Substitutions in a nanobody against a YlbF family regulator

The target is a YlbF family regulator from unclassified Sphingobacteriales.

Target sequence: MVLEEISELMEECNSKRQILKDYRESLQGSQKGLLKFASQNLPKDDLSDLEHFQNQFHIQLINIHDLRHDYKAYQQRLKVESQLHGGISDETLQKQKELQSQYDVLEDIIKGLNKNFAEFLQKPV

Starting nanobody, numbered sequentially along the chain: QVQLQESGGGLVQPGGSLRLSCSASGSISDLIRIGWYRQALGKQRELVANIAIGDFLFYIDSVKGRFTISRDNAKNMVYLQMNSLKPEDTAVYFCNAVTFSSRSPNGRARYWGQGTQVTVSS

A model of the two together, with the target as the first chain:
């Protein structure tokens, strides 16, 4: 494992953490915008949908926070191993694959949530 | 009750630009969505673009890349920047708002402005 490859892994983590930050800000905006209507006397189906989206925004914001933290911890692990051993262990490389898998799953969930929310917002009168 | 007033229509040459404005009588941040429809002579009114809760944007395919919808919540204004205009964009443009409403059967109420004419012609 050469220094240039370690730098690429660090940049990948920075990229993923930034994309997750952008998702966080988007979901926070949707959550805030929706809270205005939570106490209104709306039809039961609309209230159920509002509760679903509020719950989903809350859950996924926690998942974003946790994954951003895990990427940061992984970056620290990369830095320490590189400095102490001049290379990255197989365990650390396997951790990168685990993070990528978690990221792909979470991104698909967030994209689906945003699509469903957009459809809810566009429902005909 | 939301009252909407459009402005900014006019006559332009093909390839030209116009910016439509819509003034709302209440807070636009309280709306599910606000945006623009258009109706060409002899045709049905069609959605053009809207902006919704969370700043979700929607555009019909024929205007993507040419039109930009935006809003100013402090001024209760919605704008449609129309670039690279084509004769096919000729229509009356209507501001439209949708809100949650406990008084409506499906939980939503729709409000319209009076419309502003856009004509793209040599």
């Amino acid at each position: 494992m050469v220094l240039e490859e370690i730098s690429e892994l660090m940049e990948e983590c920075n990229s993923k953490r930034q994309i997750l930050k952008d998702y966080r800000e988007s979901l926070q905006g949707s959550q805030k915008g929706l809270l205005k209507f939570a106490s209104q006397n709306l039809p039961k189906d609309d209230l159920s949908d509002l509760e679903h989206f509020q719950n989903q925004f809350h859950i996924q914001l926690i998942n974003i926070h946790d994954l951003r933290h895990d990427y940061k911890a992984y970056q620290q692990r990369l830095k320490v191993e590189s400095q102490l051993h001049g290379g990255i262990s197989d365990e650390t490389l396997q951790k990168q694959k685990e993070l990528q898998s978690q990221y792909d799953v979470l991104e698909d969930i967030i994209k689906g949530l945003n699509k469903n929310f957009a459809e809810f917002l566009q429902k005909p009168v | 009750q939301v009252q909407l007033q459009e402005s900014g229509g006019g006559l332009v040459q093909p390839g030209g630009s116009l910016r439509l404005s819509c003034s709302a009588s209440g807070s636009i941040s309280d709306l599910i969505r606000i945006g623009w429809y258009r109706q060409a002579l002899g045709k049905q009114r069609e959605l053009v673009a809207n902006i919704a809760i969370g700043d979700f944007l929607f555009y019909i395919d024929s205007v993507k890349g040419r039109f930009t919808i935006s809003r100013d919540n402090a001024k209760n204004m919605v704008y449609l920047q129309m670039n690279s205009l084509k004769p096919e964009d000729t229509a009356v443009y209507f501001c439209n708002a949708v809100t949650f409403s406990s008084r409506s059967p499906n939980g939503r109420a729709r409000y319209w402005g009076q419309g502003t004419q856009v004509t793209v012609s040599s």

All structures and binding outcomes here are computed predictions, and none comes from an assay.

Taken alone, the CDR3 substitution R108V is predicted to bind far less tightly than the starting design, the first incumbent. The arginine forms a salt bridge with target D46, hydrogen bonds to the backbone of target F120 and lies against target K123 and V125. Valine's short side chain can make neither polar contact, which may be why the mutant cannot be placed reliably.

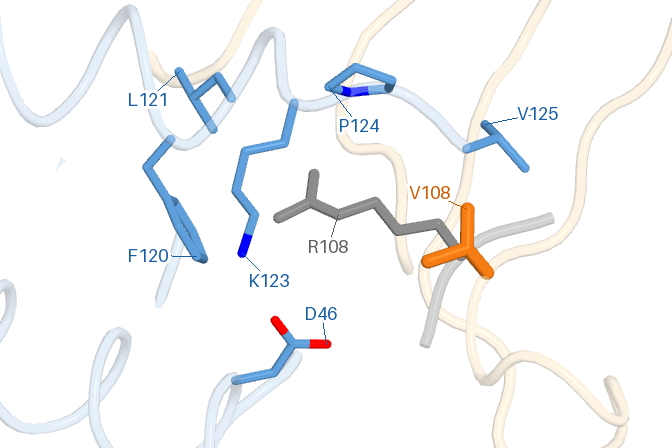
R108V near target D46, F120, K123 and V125, with the old side chain gray, the new one orange and target residues blue. Each close-up shows one of several predicted models, with close polar atoms joined by dashes; the text counts only contacts that most of the models share.

Introducing F56Q into CDR2 keeps predicted affinity about level, and the incumbent stays. The phenylalanine covers target N114, F117, A118 and L121. Glutamine retains F117 and L121 and adds a hydrogen bond to target S30, perhaps offsetting the lost packing.

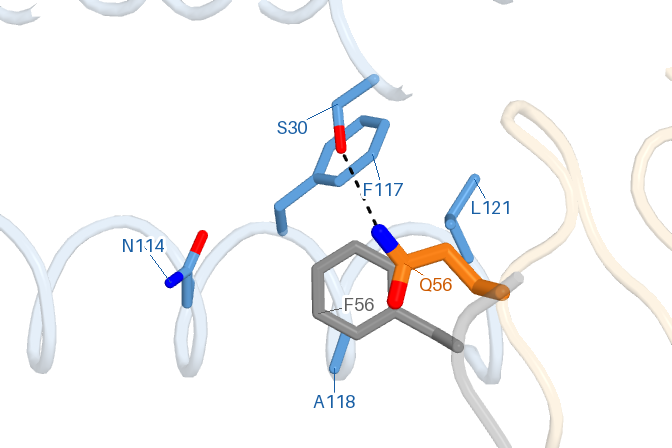
F56Q beside target S30, N114, F117, A118 and L121.

If I53L, F100W and G107R are introduced, binding is expected to weaken greatly. In the incumbent, I53 and F100 meet hydrophobic surface around target F37, while G107 grazes target P43 and D46. The mutant has no dependable pose. Altered shape or added bulk could spoil the fit, but no single substitution can be blamed.

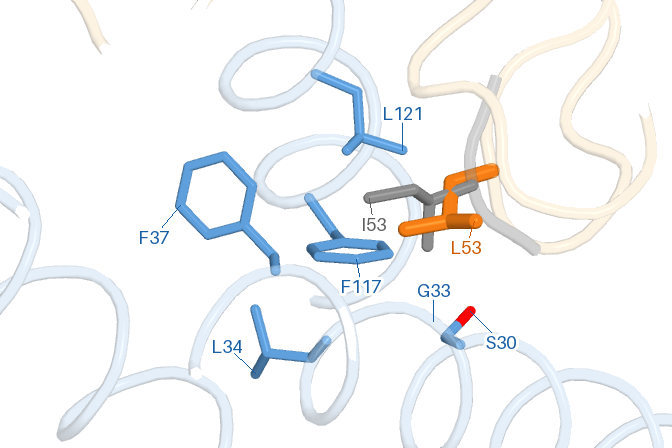
I53L among target G33, L34, F37, F117 and L121.

Predicted binding with N106T and R110Q improves, and this mutant becomes the incumbent. Both positions still rest against target V125. Threonine gives up the asparagine's hydrogen bonds to the backbone of target P124 and V125, while binder R108 gains one to the backbone of target K123. That exchange does not clearly explain the gain.

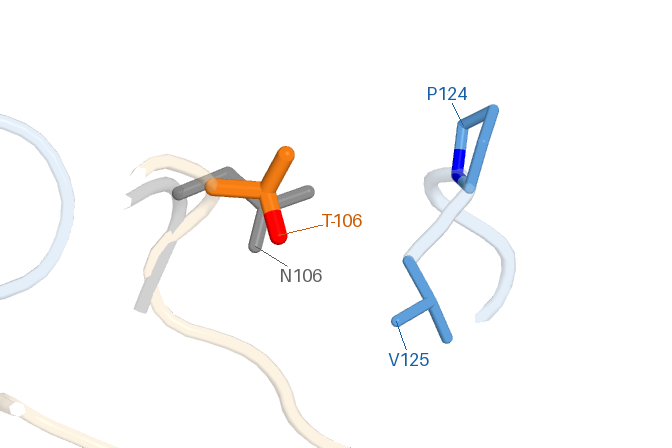
N106T next to target P124 and V125.

For G107D with R108N, the affinity prediction is a steep decline from the incumbent. No convincing complex replaces the one in which R108 bonds to the target backbone at F120, L121 and K123. Asparagine probably lacks the reach, and the new aspartate may be repelled by target D46.

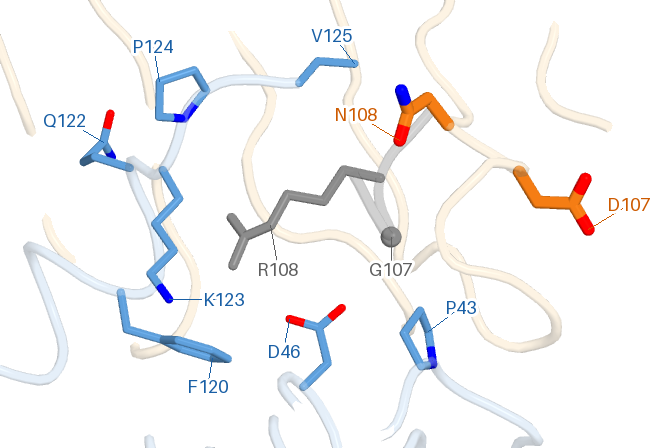
R108N and G107D near target P43, D46, F120 and K123.

Incorporating D30L, I34T and S102V is predicted to boost affinity, and all three are carried forward. Where serine only brushes the target loop at N41, L42 and P43, valine settles against it. L30 leans on target K36, which the incumbent's aspartate hardly reaches, and binder position 34 makes no lasting contact before or after. Added nonpolar packing is a plausible cause, though the contributions cannot be separated.

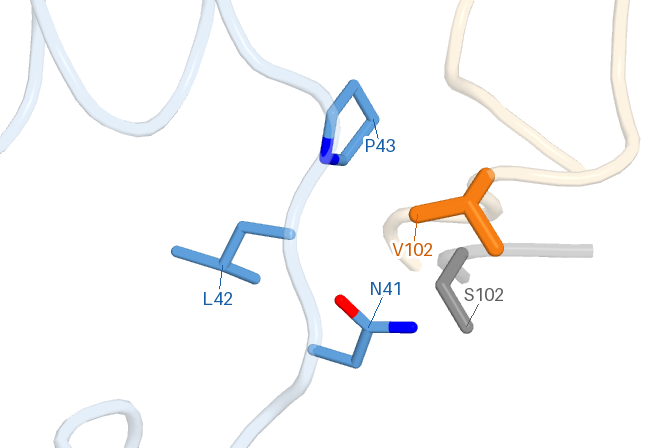
S102V beside target N41, L42 and P43.

Taken together, S29D and F100K give a mutant predicted to bind much less tightly than the incumbent. F100 spans target F37, L42, P43, D46 and F120, whereas lysine engages only target N41, hydrogen bonding to its backbone. Binder positions 29 and 30 both lose target K36. Removing a ring from a largely hydrophobic patch probably accounts for part of the loss.

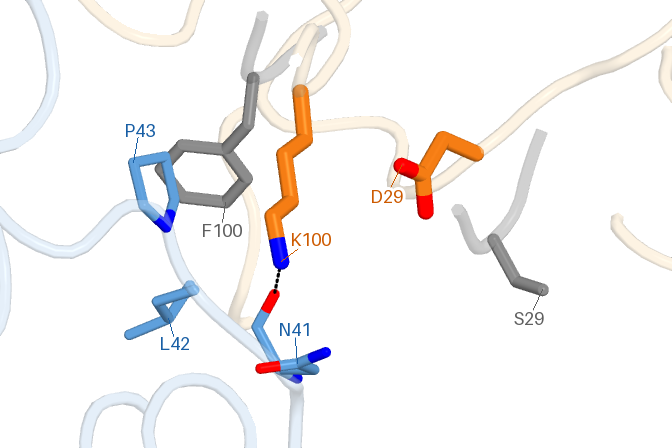
F100K and S29D, with target N41, L42 and P43.

Introducing F58K into CDR2 raises predicted affinity, making a new incumbent. Phenylalanine has no stable contact here, but lysine lies along target Q122, and its flexible chain and charged tip may suit that polar neighbour. CDR1 contacts also shift: binder S29 and L30 stop packing against target K36, L30 meets target Q40, and binder L31 gains a backbone hydrogen bond to K36.

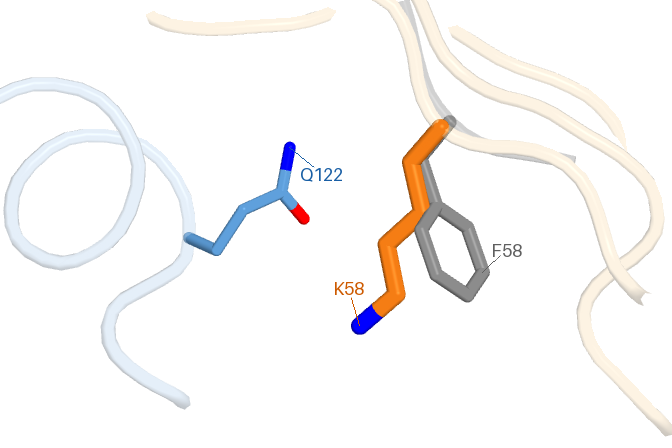
F58K next to target Q122.

If S101P is introduced into CDR3, modelled binding weakens sharply. Neither residue does more than skim the target loop, yet binder F100 loses target L50 and binder V102 loses target N41. Proline restricts the backbone and may pull these neighbours out of position.

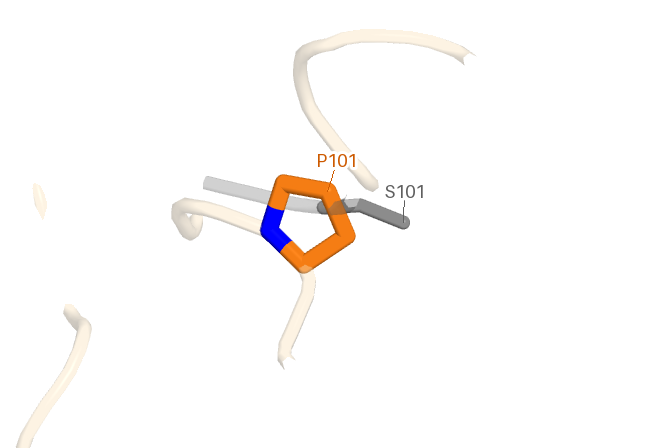
The binder's S101P substitution in close-up.

Computed binding with N50T and K58L worsens greatly. Threonine keeps the asparagine's hydrogen bond to target Q122, but leucine scarcely reaches that residue, and the backbone bond from binder L31 to target K36 disappears. This fits a preference for lysine at position 58, although N50T may share responsibility.

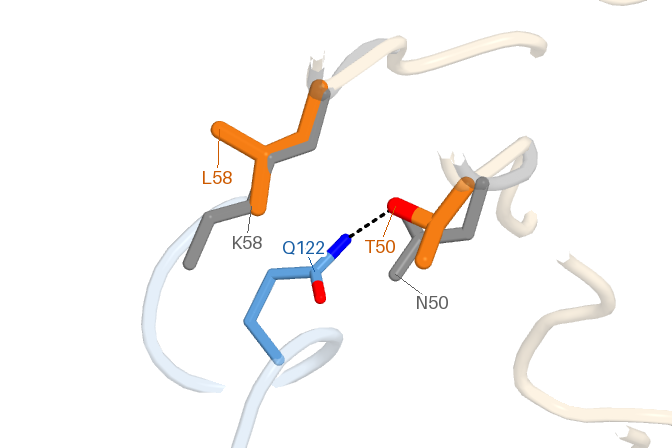
N50T and K58L beside target Q122.

For G107W, R108H and A109D, the prediction is a large drop in affinity from the incumbent. R108 pairs with target D46, while its small neighbours make only glancing contacts. Histidine is shorter and mostly uncharged, and tryptophan may crowd the target near P43. No reliable bound structure emerges to check either idea.

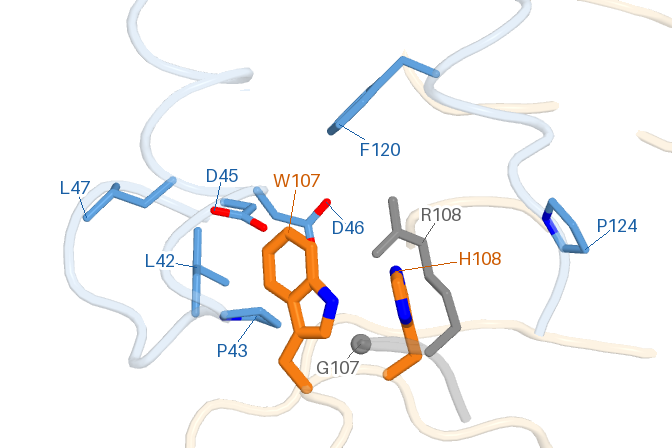
R108H and G107W near target L42, P43, D46 and F120.

Incorporating I32V, F100V and R108F is expected to reduce affinity severely. The substitutions shorten the side chain on target L121, remove the ring against target F37 and F120, and remove the charge facing target D46. Any of these could explain why the mutant's placement is uncertain.

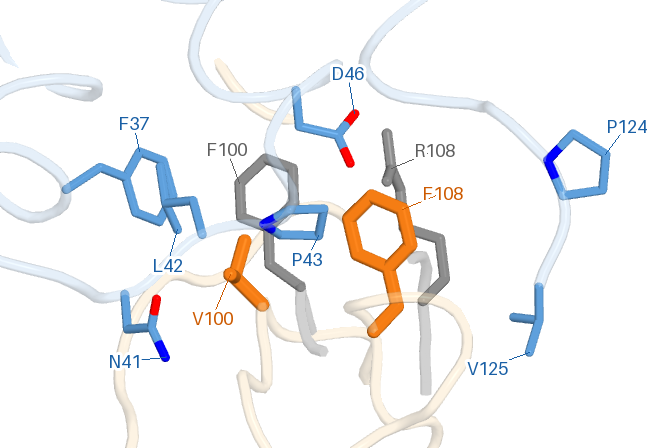
R108F and F100V near target F37, L42, D46 and V125.

Taken alone, the T106S mutant is predicted to bind about as tightly as the incumbent, which is retained. Serine touches target V125 as threonine does, so the extra methyl group appears to matter little.

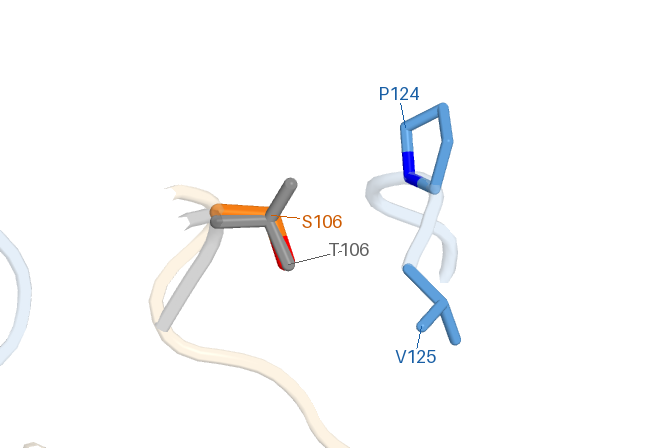
T106S next to target P124 and V125.

Introducing L31R, I53V and F56Q greatly lowers predicted affinity and leaves no trustworthy pose. In the incumbent, I53 fits against target G33, L34, F37 and L121, and the L31 backbone bonds to target K36. Since F56Q alone is about neutral in the starting design, suspicion falls on the smaller valine or on an arginine close to the positive K36.

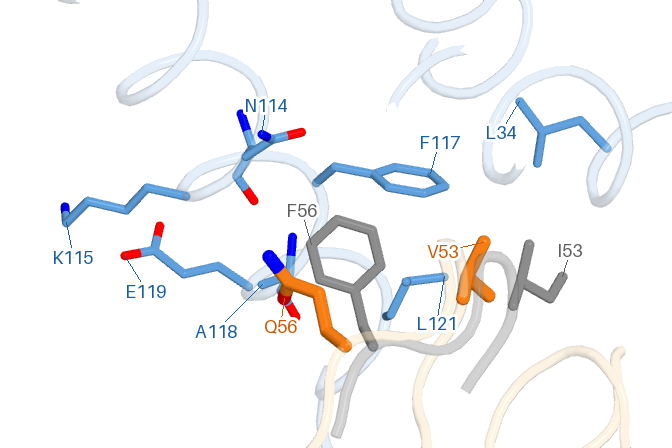
I53V and F56Q near target L34, N114, F117 and L121.

If I53F is introduced into CDR2, binding is predicted to become far weaker. The ring keeps the isoleucine's partners and adds target F117, while binder L31 loses its backbone bond to target K36. The contacts hardly explain so large a loss, though the ring may be too bulky for this spot between the target's helices.

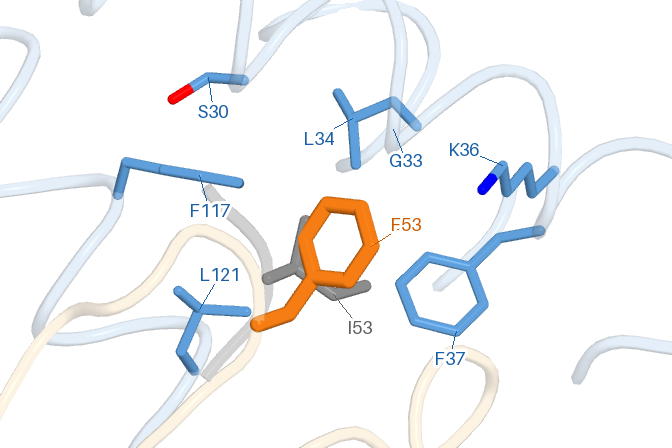
I53F among target G33, L34, K36, F37, F117 and L121.

Modelled binding with I32D and N50E worsens drastically, with no well-defined complex. In the incumbent, I32 rests on target L121 and N50 hydrogen bonds to target Q122. Burying acidic groups here is probably costly, especially against a leucine.

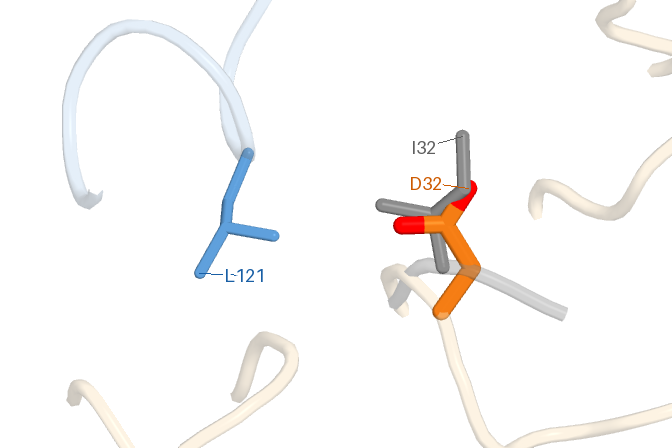
I32D beside target L121.

For R33K, A52R and R108F, predicted affinity falls far below the incumbent's, and the binding geometry is unresolved. Binder R33 hydrogen bonds to the backbone of target L121 and K123, which lysine may not reproduce. Arginine may not fit where binder A52 meets target L121, and phenylalanine cannot form a salt bridge with target D46.

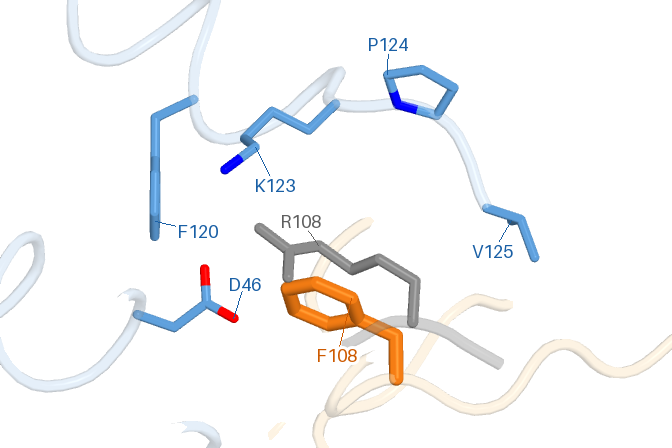
R108F near target D46, F120, K123 and V125.

Incorporating R108Y is predicted to reduce affinity greatly. Tyrosine still touches target V125, but it replaces the salt bridge to target D46 with a hydrogen bond and no longer lies against target K123. Binder F56 also loses target L121. Together with R108V, this suggests that the site depends on arginine's charge and reach.

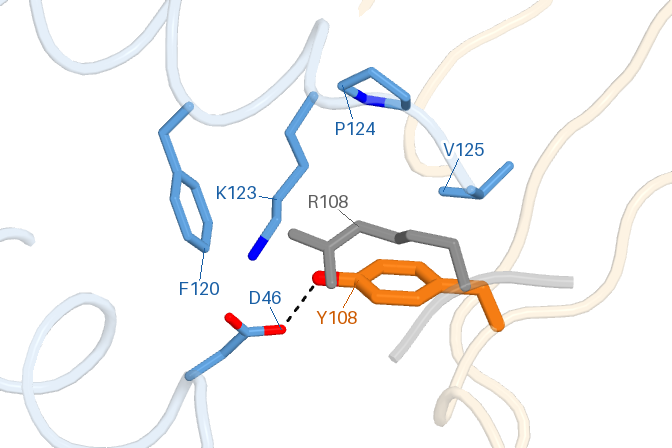
R108Y near target D46, F120, K123 and V125.

The best design overall carries D30L, I34T, F58K, S102V, N106T and R110Q. Its interface is modelled with confidence, and it is predicted to bind far better than the start.

Final sequence: QVQLQESGGGLVQPGGSLRLSCSASGSISLLIRTGWYRQALGKQRELVANIAIGDFLKYIDSVKGRFTISRDNAKNMVYLQMNSLKPEDTAVYFCNAVTFSVRSPTGRAQYWGQGTQVTVSS

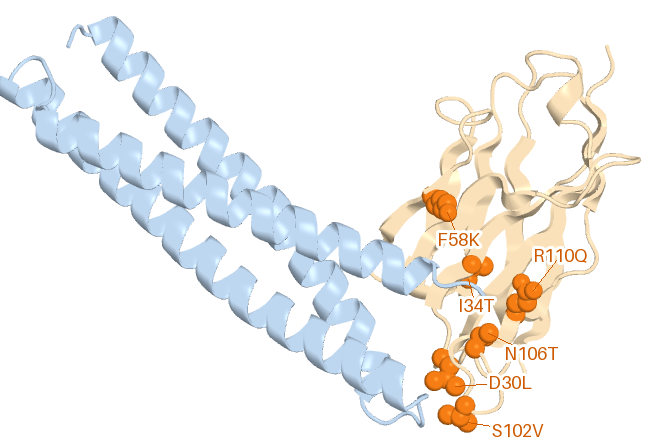
The final complex, with the target pale blue, the binder pale orange and side chains that differ from the start as orange spheres.

Against this target, the predictions favor a closely fitted hydrophobic centre: binder F100 on target F37, L42, L50 and F120, and binder I32, A52 and I53 around target L121. Around it they favor binder R108 facing target D46, binder R33 bonding to the target's C-terminal backbone, and binder N50 and K58 at target Q122. Binder V102 on the target's N41 to P43 loop and binder L30 near target Q40 also belong to the favored design. Single substitutions support the choices at binder positions 53, 58 and 108, while the others rest on contacts and combined changes. Binder position 56 tolerates glutamine, and 106 tolerates serine. The predictions argue against replacing the binder's R108, an aromatic ring at 53 and proline at 101, and less directly against charges in the hydrophobic centre or large or charged residues at 107.